Researcher: The target is a bacterial DUF1858 domain-containing protein, or possibly one domain of it: MAKITKDTGIIDAVQEHPEIIEVFQEYGLGCIGCMAANFETIGEGAGAHGLDVDALIEDINKKISE

The starting binder is a nanobody, numbered sequentially rather than by an antibody scheme: DVQLVESGGGLVQAGGSLRLSCAASGFTSDDQLDYWGRQAPGKGREWVSGINLKTGKTAYASSVKGRFTISRDNAKNTLYLQMNNLKPEDTALYYCARLIFSPPPPEYWGQGTQVTVSS

Structure prediction before any mutation:
């Protein structure tokens, strides 16, 4: 299985793993289209929102492994 | 232009079932994600379930897995959420959404249908 990193594209990740939307919403990122329109990667989007990027990535990969 | 309209909400006792519908009109793409979210009064939005229209892949939030089933009727352009074994914590405004995988990725939202689960 491909592992998600901070350099993974937001749209690519959501296309492959729709369940990660749950994690984004838990971190307060409710508008995926808005985030993807302004940022290419998960790290860029989370960083711009002041989030702990490492923690977000860890939670995303945990969700995908379920 | 895409318009999403939910229906099927109501008052139900714990342990009961409801089926929500989301009728869509306007543009449809093979490369899209249709999904359900919910929002309890005074709380943030919570993703519930999604279906990738092209691949048919479904995904569920942990809190509903095994109880809720997402499906789609392509002929009617309608998204469904079958909710079984409902619990009081499932009480929320349920809305459908559509994310189209094209730049910029437009996202469309319905207004929601209320589901209230009494104990």
């Amino acid at each position: 299985m491909a592992k998600i990193t901070k350099d993974t594209g937001i749209i690519d990740a959501v296309q492959e793993h729709p369940e990660i939307i749950e994690v984004f919403q838990e971190y307060g990122l409710g508008c995926i289209g808005c985030m993807a329109a302004n940022f290419e990667t998960i790290g860029e989007g989370a960083g711009a929102h002041g989030l702990d990027v490492d923690a977000l990535i860890e939670d995303i990969n945990k969700k995908i492994s379920e | 232009d895409v318009q999403l309209v939910e229906s099927g909400g109501g008052l139900v006792q714990a342990g009961g079932s409801l089926r929500l519908s989301c009728a869509a009109s306007g543009f449809t793409s093979d490369d899209q994600l249709d999904y359900w979210g919910r929002q309890a009064p005074g709380k943030g939005r919570e993703w519930v379930s999604g279906i990738n229209l092209k691949t048919g892949k479904t995904a569920y939030a942990s809190s509903v897995k095994g109880r809720f089933t997402i499906s789609r009727d392509n002929a009617k352009n309608t998204l469904y959420l079958q909710m079984n074994n409902l619990k009081p914590e499932d009480t929320a405004l349920y809305y459908c959404a559509r994310l189209i995988f094209s730049p910029p990725p437009p996202e469309y939202w319905g207004q929601g249908t209320q589901v209230t689960v009494s104990s």

Where does it sit?

Modeller: On a mostly helical site, spanning target residues Ile11 to Gln25 and Cys31 to Ala37. All structures and binding changes here are computed predictions, not laboratory measurements. Each mutant is compared with the template, the best design so far.

Researcher: Binder Tyr35 in CDR1 rests against target Ile21, while Asn52 in CDR2 grazes target Gln15. Gain, loss or no change from Tyr35→Asn/Asn52→Ala?

Modeller: A predicted gain, so both substitutions enter the template. Asn35 only brushes Ile21, which binder Leu33 now contacts. Ala52 and binder Thr55 settle against Gln15, and Thr55 hydrogen-bonds to its backbone. Smaller side chains may allow a closer fit, though neither substitution can be credited alone.

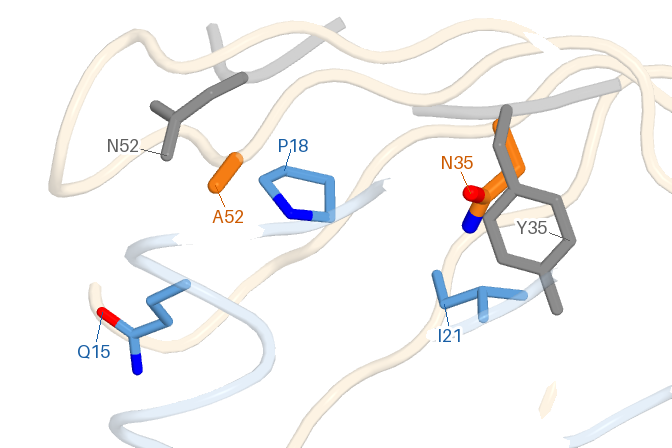
Tyr35→Asn/Asn52→Ala near Gln15, Pro18 and Ile21, with old side chains gray, new ones orange and target residues blue. The close-ups each come from a single predicted structure, whose polar contacts are dashed; some don't hold up in repeat predictions, and the text doesn't count them.

Researcher: Binder Leu53 has no stable target contact. How does Leu53→Arg stack up against the template?

Modeller: Roughly level in predicted binding, so leucine stays. Arginine finds no lasting partner either, which probably explains the indifference.

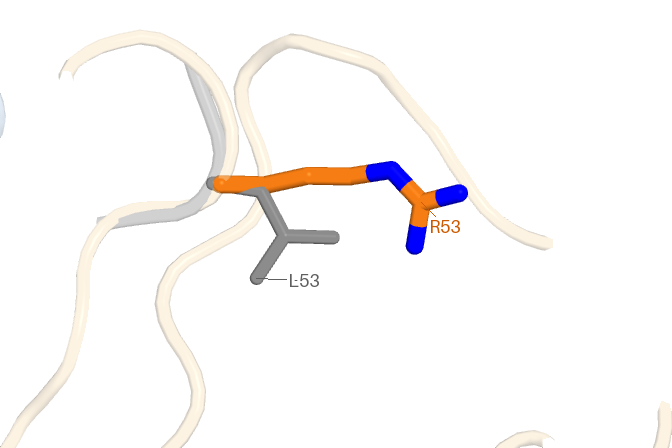
Leu53→Arg, with no target residue close enough to draw.

Researcher: Binder Lys57 forms a salt bridge with target Glu16 and touches Pro18; binder Ala59 meets Pro18 and Glu19. How does Lys57→Asn/Ala59→Arg look?

Modeller: Very poor; predicted binding deteriorates sharply, and the template stands. No reliable pose emerges. Losing the charge pair or crowding alanine's small space could each be responsible.

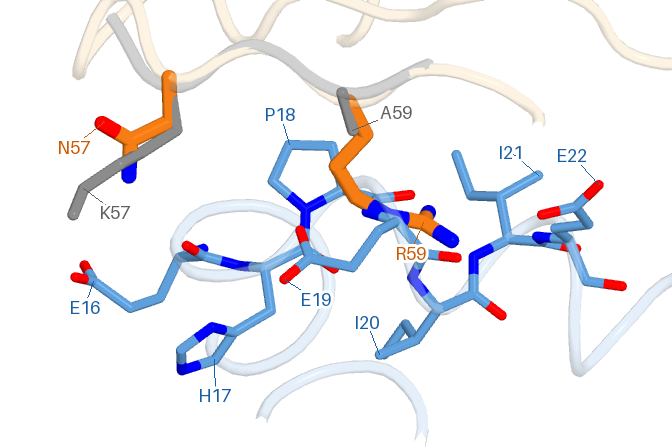
Lys57→Asn/Ala59→Arg laid onto the template's pose, beside target residues Glu16 to Glu22.

Researcher: Pro106 in CDR3 makes no consistent contact with the target. Is Pro106→Leu an upgrade?

Modeller: Yes, a predicted upgrade, and it joins the template. Leucine makes no consistent contact itself, but binder Leu33, Phe101 and Pro105 pick up target Val14, Gln15 and Ala36, respectively. Removing proline's backbone constraint may let the loop settle better.

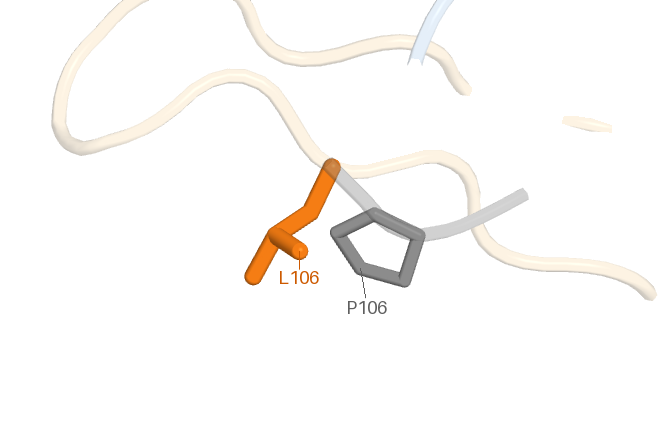
Pro106→Leu, with no target residue within drawing range.

Researcher: Binder Leu33 now nestles among target Val14, Pro18 and Ile21. Gain, loss or no change from Leu33→Met?

Modeller: No real change is predicted, so leucine remains. Methionine reaches the same three residues, although binder Trp47 loses Pro18 and Phe101 loses Val14. This nonpolar patch seems to accept either hydrophobic side chain.

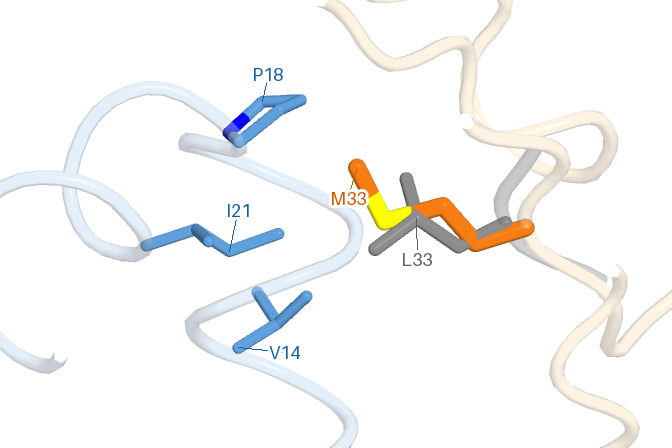
Leu33→Met among target Val14, Pro18 and Ile21.

Researcher: At that same patch, how does Leu33→Lys compare with the template?

Modeller: Far behind in predicted binding, and it is dropped. The binder cannot be placed with confidence. Since methionine is tolerated, the likely problem is burying a charge against nonpolar residues, with nothing to replace the water it sheds.

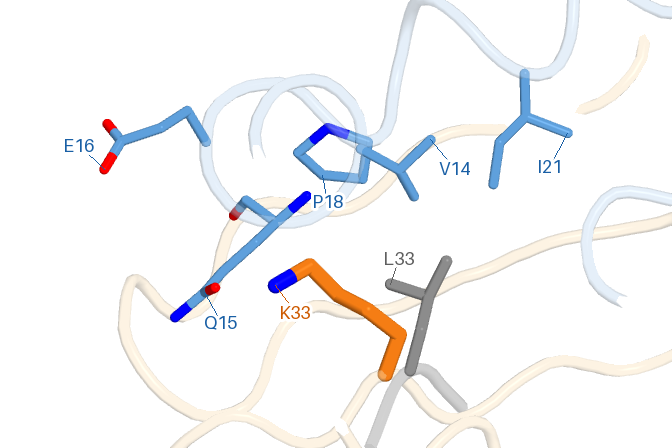
Leu33→Lys near target Val14, Pro18 and Ile21.

Researcher: Binder Lys54 skims target Gln15, and binder Glu107 hydrogen-bonds to target Gly33's backbone. Is Lys54→Tyr/Glu107→Leu an upgrade?

Modeller: No, a large predicted downgrade, so neither is kept. There is no dependable pose to inspect. Leucine's side chain cannot make that hydrogen bond, but the bulky tyrosine may also contribute.

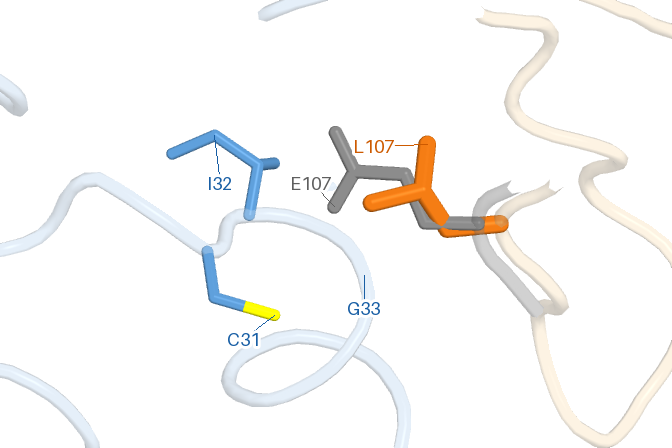
The Glu107→Leu substitution beside target Cys31, Ile32 and Gly33.

Researcher: Gln32 in CDR1 lacks a regular target partner. Gain, loss or no change from Gln32→Arg?

Modeller: Essentially no change in modelled binding, and glutamine stays. Arginine just reaches target Gln15, while binder Leu33 loses target Val14. The position appears peripheral.

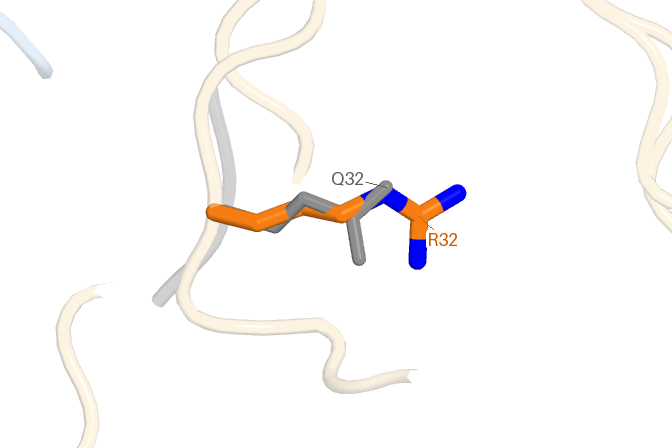
Gln32→Arg, with no target residue near enough to show.

Researcher: Binder Lys57 lies against target Glu16 and Pro18, pairing with the glutamate's charge. How does Lys57→Arg stack up?

Modeller: About level in the prediction, so the template keeps lysine. Arginine preserves both contacts and the salt bridge, suggesting that either long, positive side chain serves.

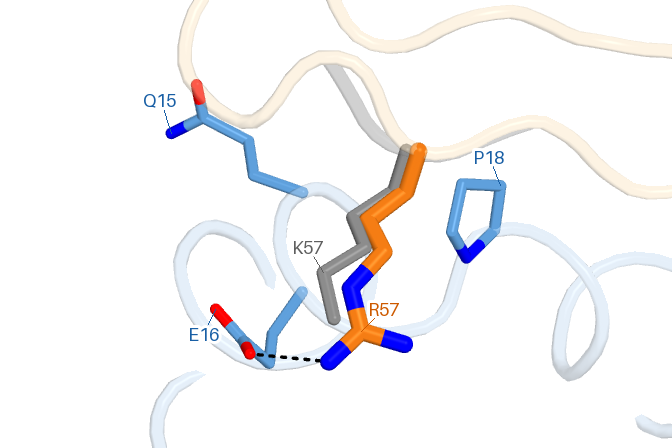
Lys57→Arg beside target Gln15, Glu16 and Pro18.

Researcher: Binder Gly50 scarcely meets target Pro18, while binder Thr55 touches Gln15 and bonds to its backbone. How does Gly50→Ile/Thr55→Glu look?

Modeller: Very poor; computed binding falls steeply, and both are discarded. Ile50 contacts target Pro18 and Ile21, but binder Leu33 and Trp47 lose Pro18. Glu55 gives up the hydrogen bond and sits near target Glu16. Crowding and repulsion between negative charges are both plausible causes.

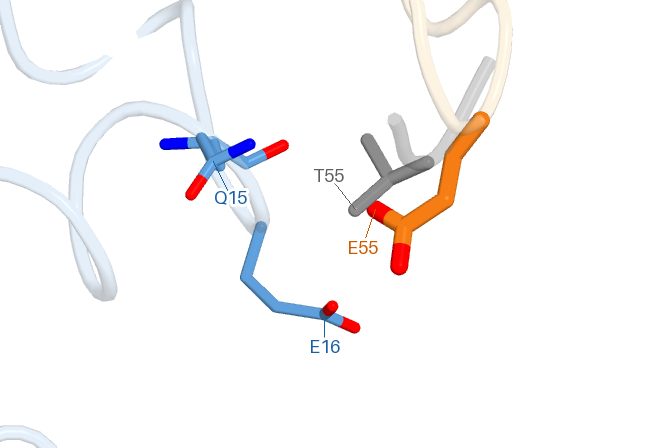
The Thr55→Glu substitution near target Gln15 and Glu16.

Researcher: Starting from that same hold on target Gln15, is Thr55→Ser an upgrade?

Modeller: No, a predicted downgrade, so threonine stays. Serine retains a hydroxyl, yet loses the hydrogen bond and only grazes Gln15. Threonine's methyl group probably supplies packing and helps orient the hydroxyl.

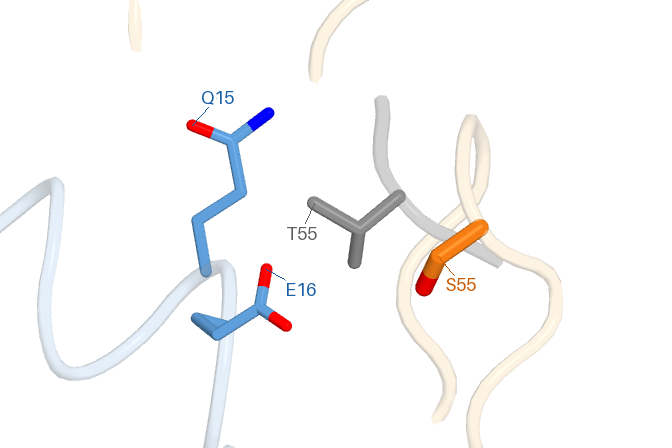
Thr55→Ser near target Gln15 and Glu16.

Researcher: Binder Lys57 has its Glu16 salt bridge and Pro18 contact, and binder Glu107 its bond to Gly33. Gain, loss or no change from Lys57→Ile/Glu107→Phe?

Modeller: A predicted loss, leaving the template unchanged. The pose shifts, with Ile57 touching only Pro18 and Phe107 lying against Gly33. Nonpolar contact apparently fails to replace the polar interactions, though this mutant cannot separate the two effects.

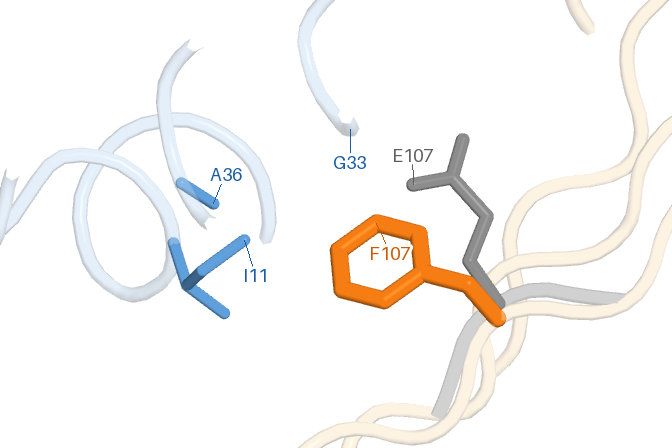
Glu107→Phe near target Ile11, Gly33 and Ala36, with the old binder laid onto the new pose.

Researcher: How does Glu107→Phe alone, replacing just the partner of target Gly33, compare with the template?

Modeller: Behind it in predicted binding, so it is also dropped. The ring touches Gly33 without the hydrogen bond. Binder Leu33 and Trp47 lose target Pro18, and binder Leu99 loses target Ile32. The target backbone here seems to prefer a polar partner, and the previous loss need not have come from Ile57.

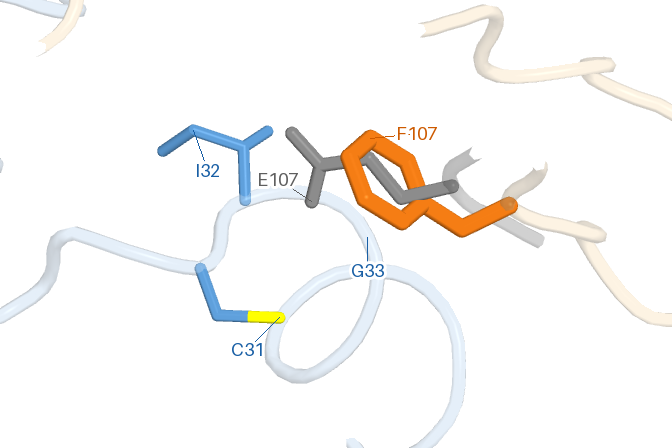
Glu107→Phe beside target Cys31, Ile32 and Gly33.

Researcher: Pro105 in CDR3 leans on target Ala36 and Ala37. How does Pro105→Val look?

Modeller: Promising: predicted binding improves, and valine enters the template. It touches the same two alanines, while binder Leu33 loses target Val14, so the contacts do not explain the gain.

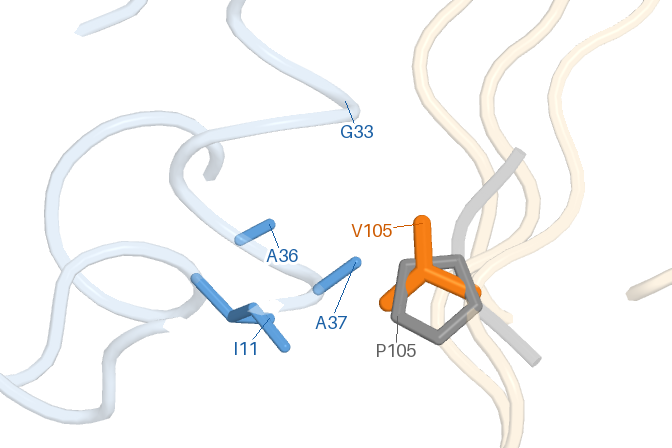
Pro105→Val near target Ile11, Gly33, Ala36 and Ala37.

Researcher: Binder Leu99 sits against target Ile32. Is Leu99→Arg an upgrade?

Modeller: No, a severe predicted downgrade, and leucine is retained. The mutant has no trustworthy pose. A long, charged side chain probably disrupts the hydrophobic pairing.

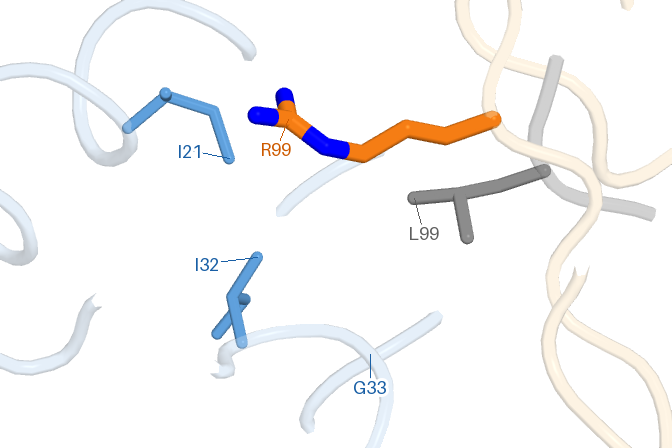
Leu99→Arg near target Ile21, Ile32 and Gly33.

Researcher: Binder Ala52 fits against target Gln15. Gain, loss or no change from Ala52→His?

Modeller: A large predicted loss, so alanine stays. Histidine still touches Gln15, but binder Thr55 loses both its contact and its hydrogen bond there, and binder Lys57 loses target Pro18. The ring likely props CDR2 away from the helix.

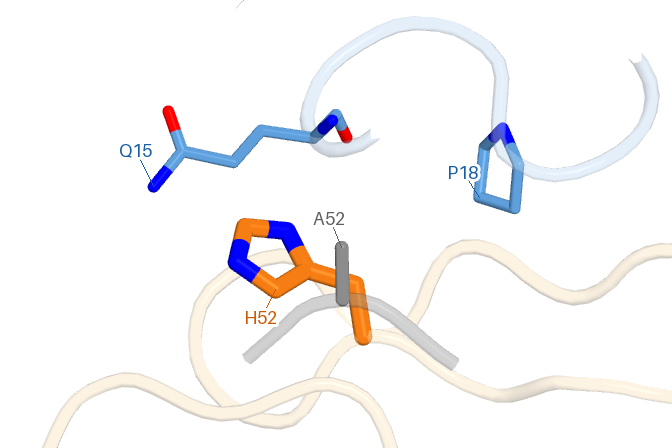
Ala52→His beside target Gln15 and Pro18.

Researcher: Which design comes out best overall?

Modeller: The one carrying Tyr35→Asn/Asn52→Ala/Pro105→Val/Pro106→Leu: DVQLVESGGGLVQAGGSLRLSCAASGFTSDDQLDNWGRQAPGKGREWVSGIALKTGKTAYASSVKGRFTISRDNAKNTLYLQMNNLKPEDTALYYCARLIFSPPVLEYWGQGTQVTVSS

Its predicted binding is far better than the starting design's, although confidence in the modelled interface is moderate.

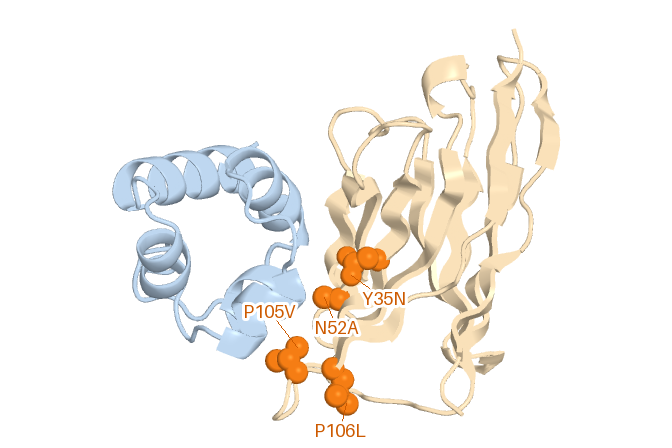
The final complex, with the target pale blue, the binder pale orange and side chains differing from the start as orange spheres.

Researcher: What does this target want from a binder?

Modeller: The predictions favor hydrophobic contacts supported by polar ones. Binder Trp47 covers target Ile21 and Glu22, and binder Phe101 covers Ile11, Val14, Gln15 and Ala36, though neither position is varied. Binder position 99 favors leucine against target Ile32, and position 33 accepts leucine or methionine. Valine at 105 and leucine at 106 each outperform proline.

Around target Gln15, the favored binder has a small alanine at 52, introduced together with Asn35, and threonine at 55. Lysine or arginine at 57 pairs with target Glu16. Glutamate is the preferred residue among those tried at 107, although its Gly33 bond is not evident in the final model.

The predictions argue against positive charge at binder positions 33 and 99, bulk at 52, serine at 55 and phenylalanine at 107. Large residues at 50, 54 or 59 and negative charge at 55 are also suspect, but only on evidence from paired substitutions.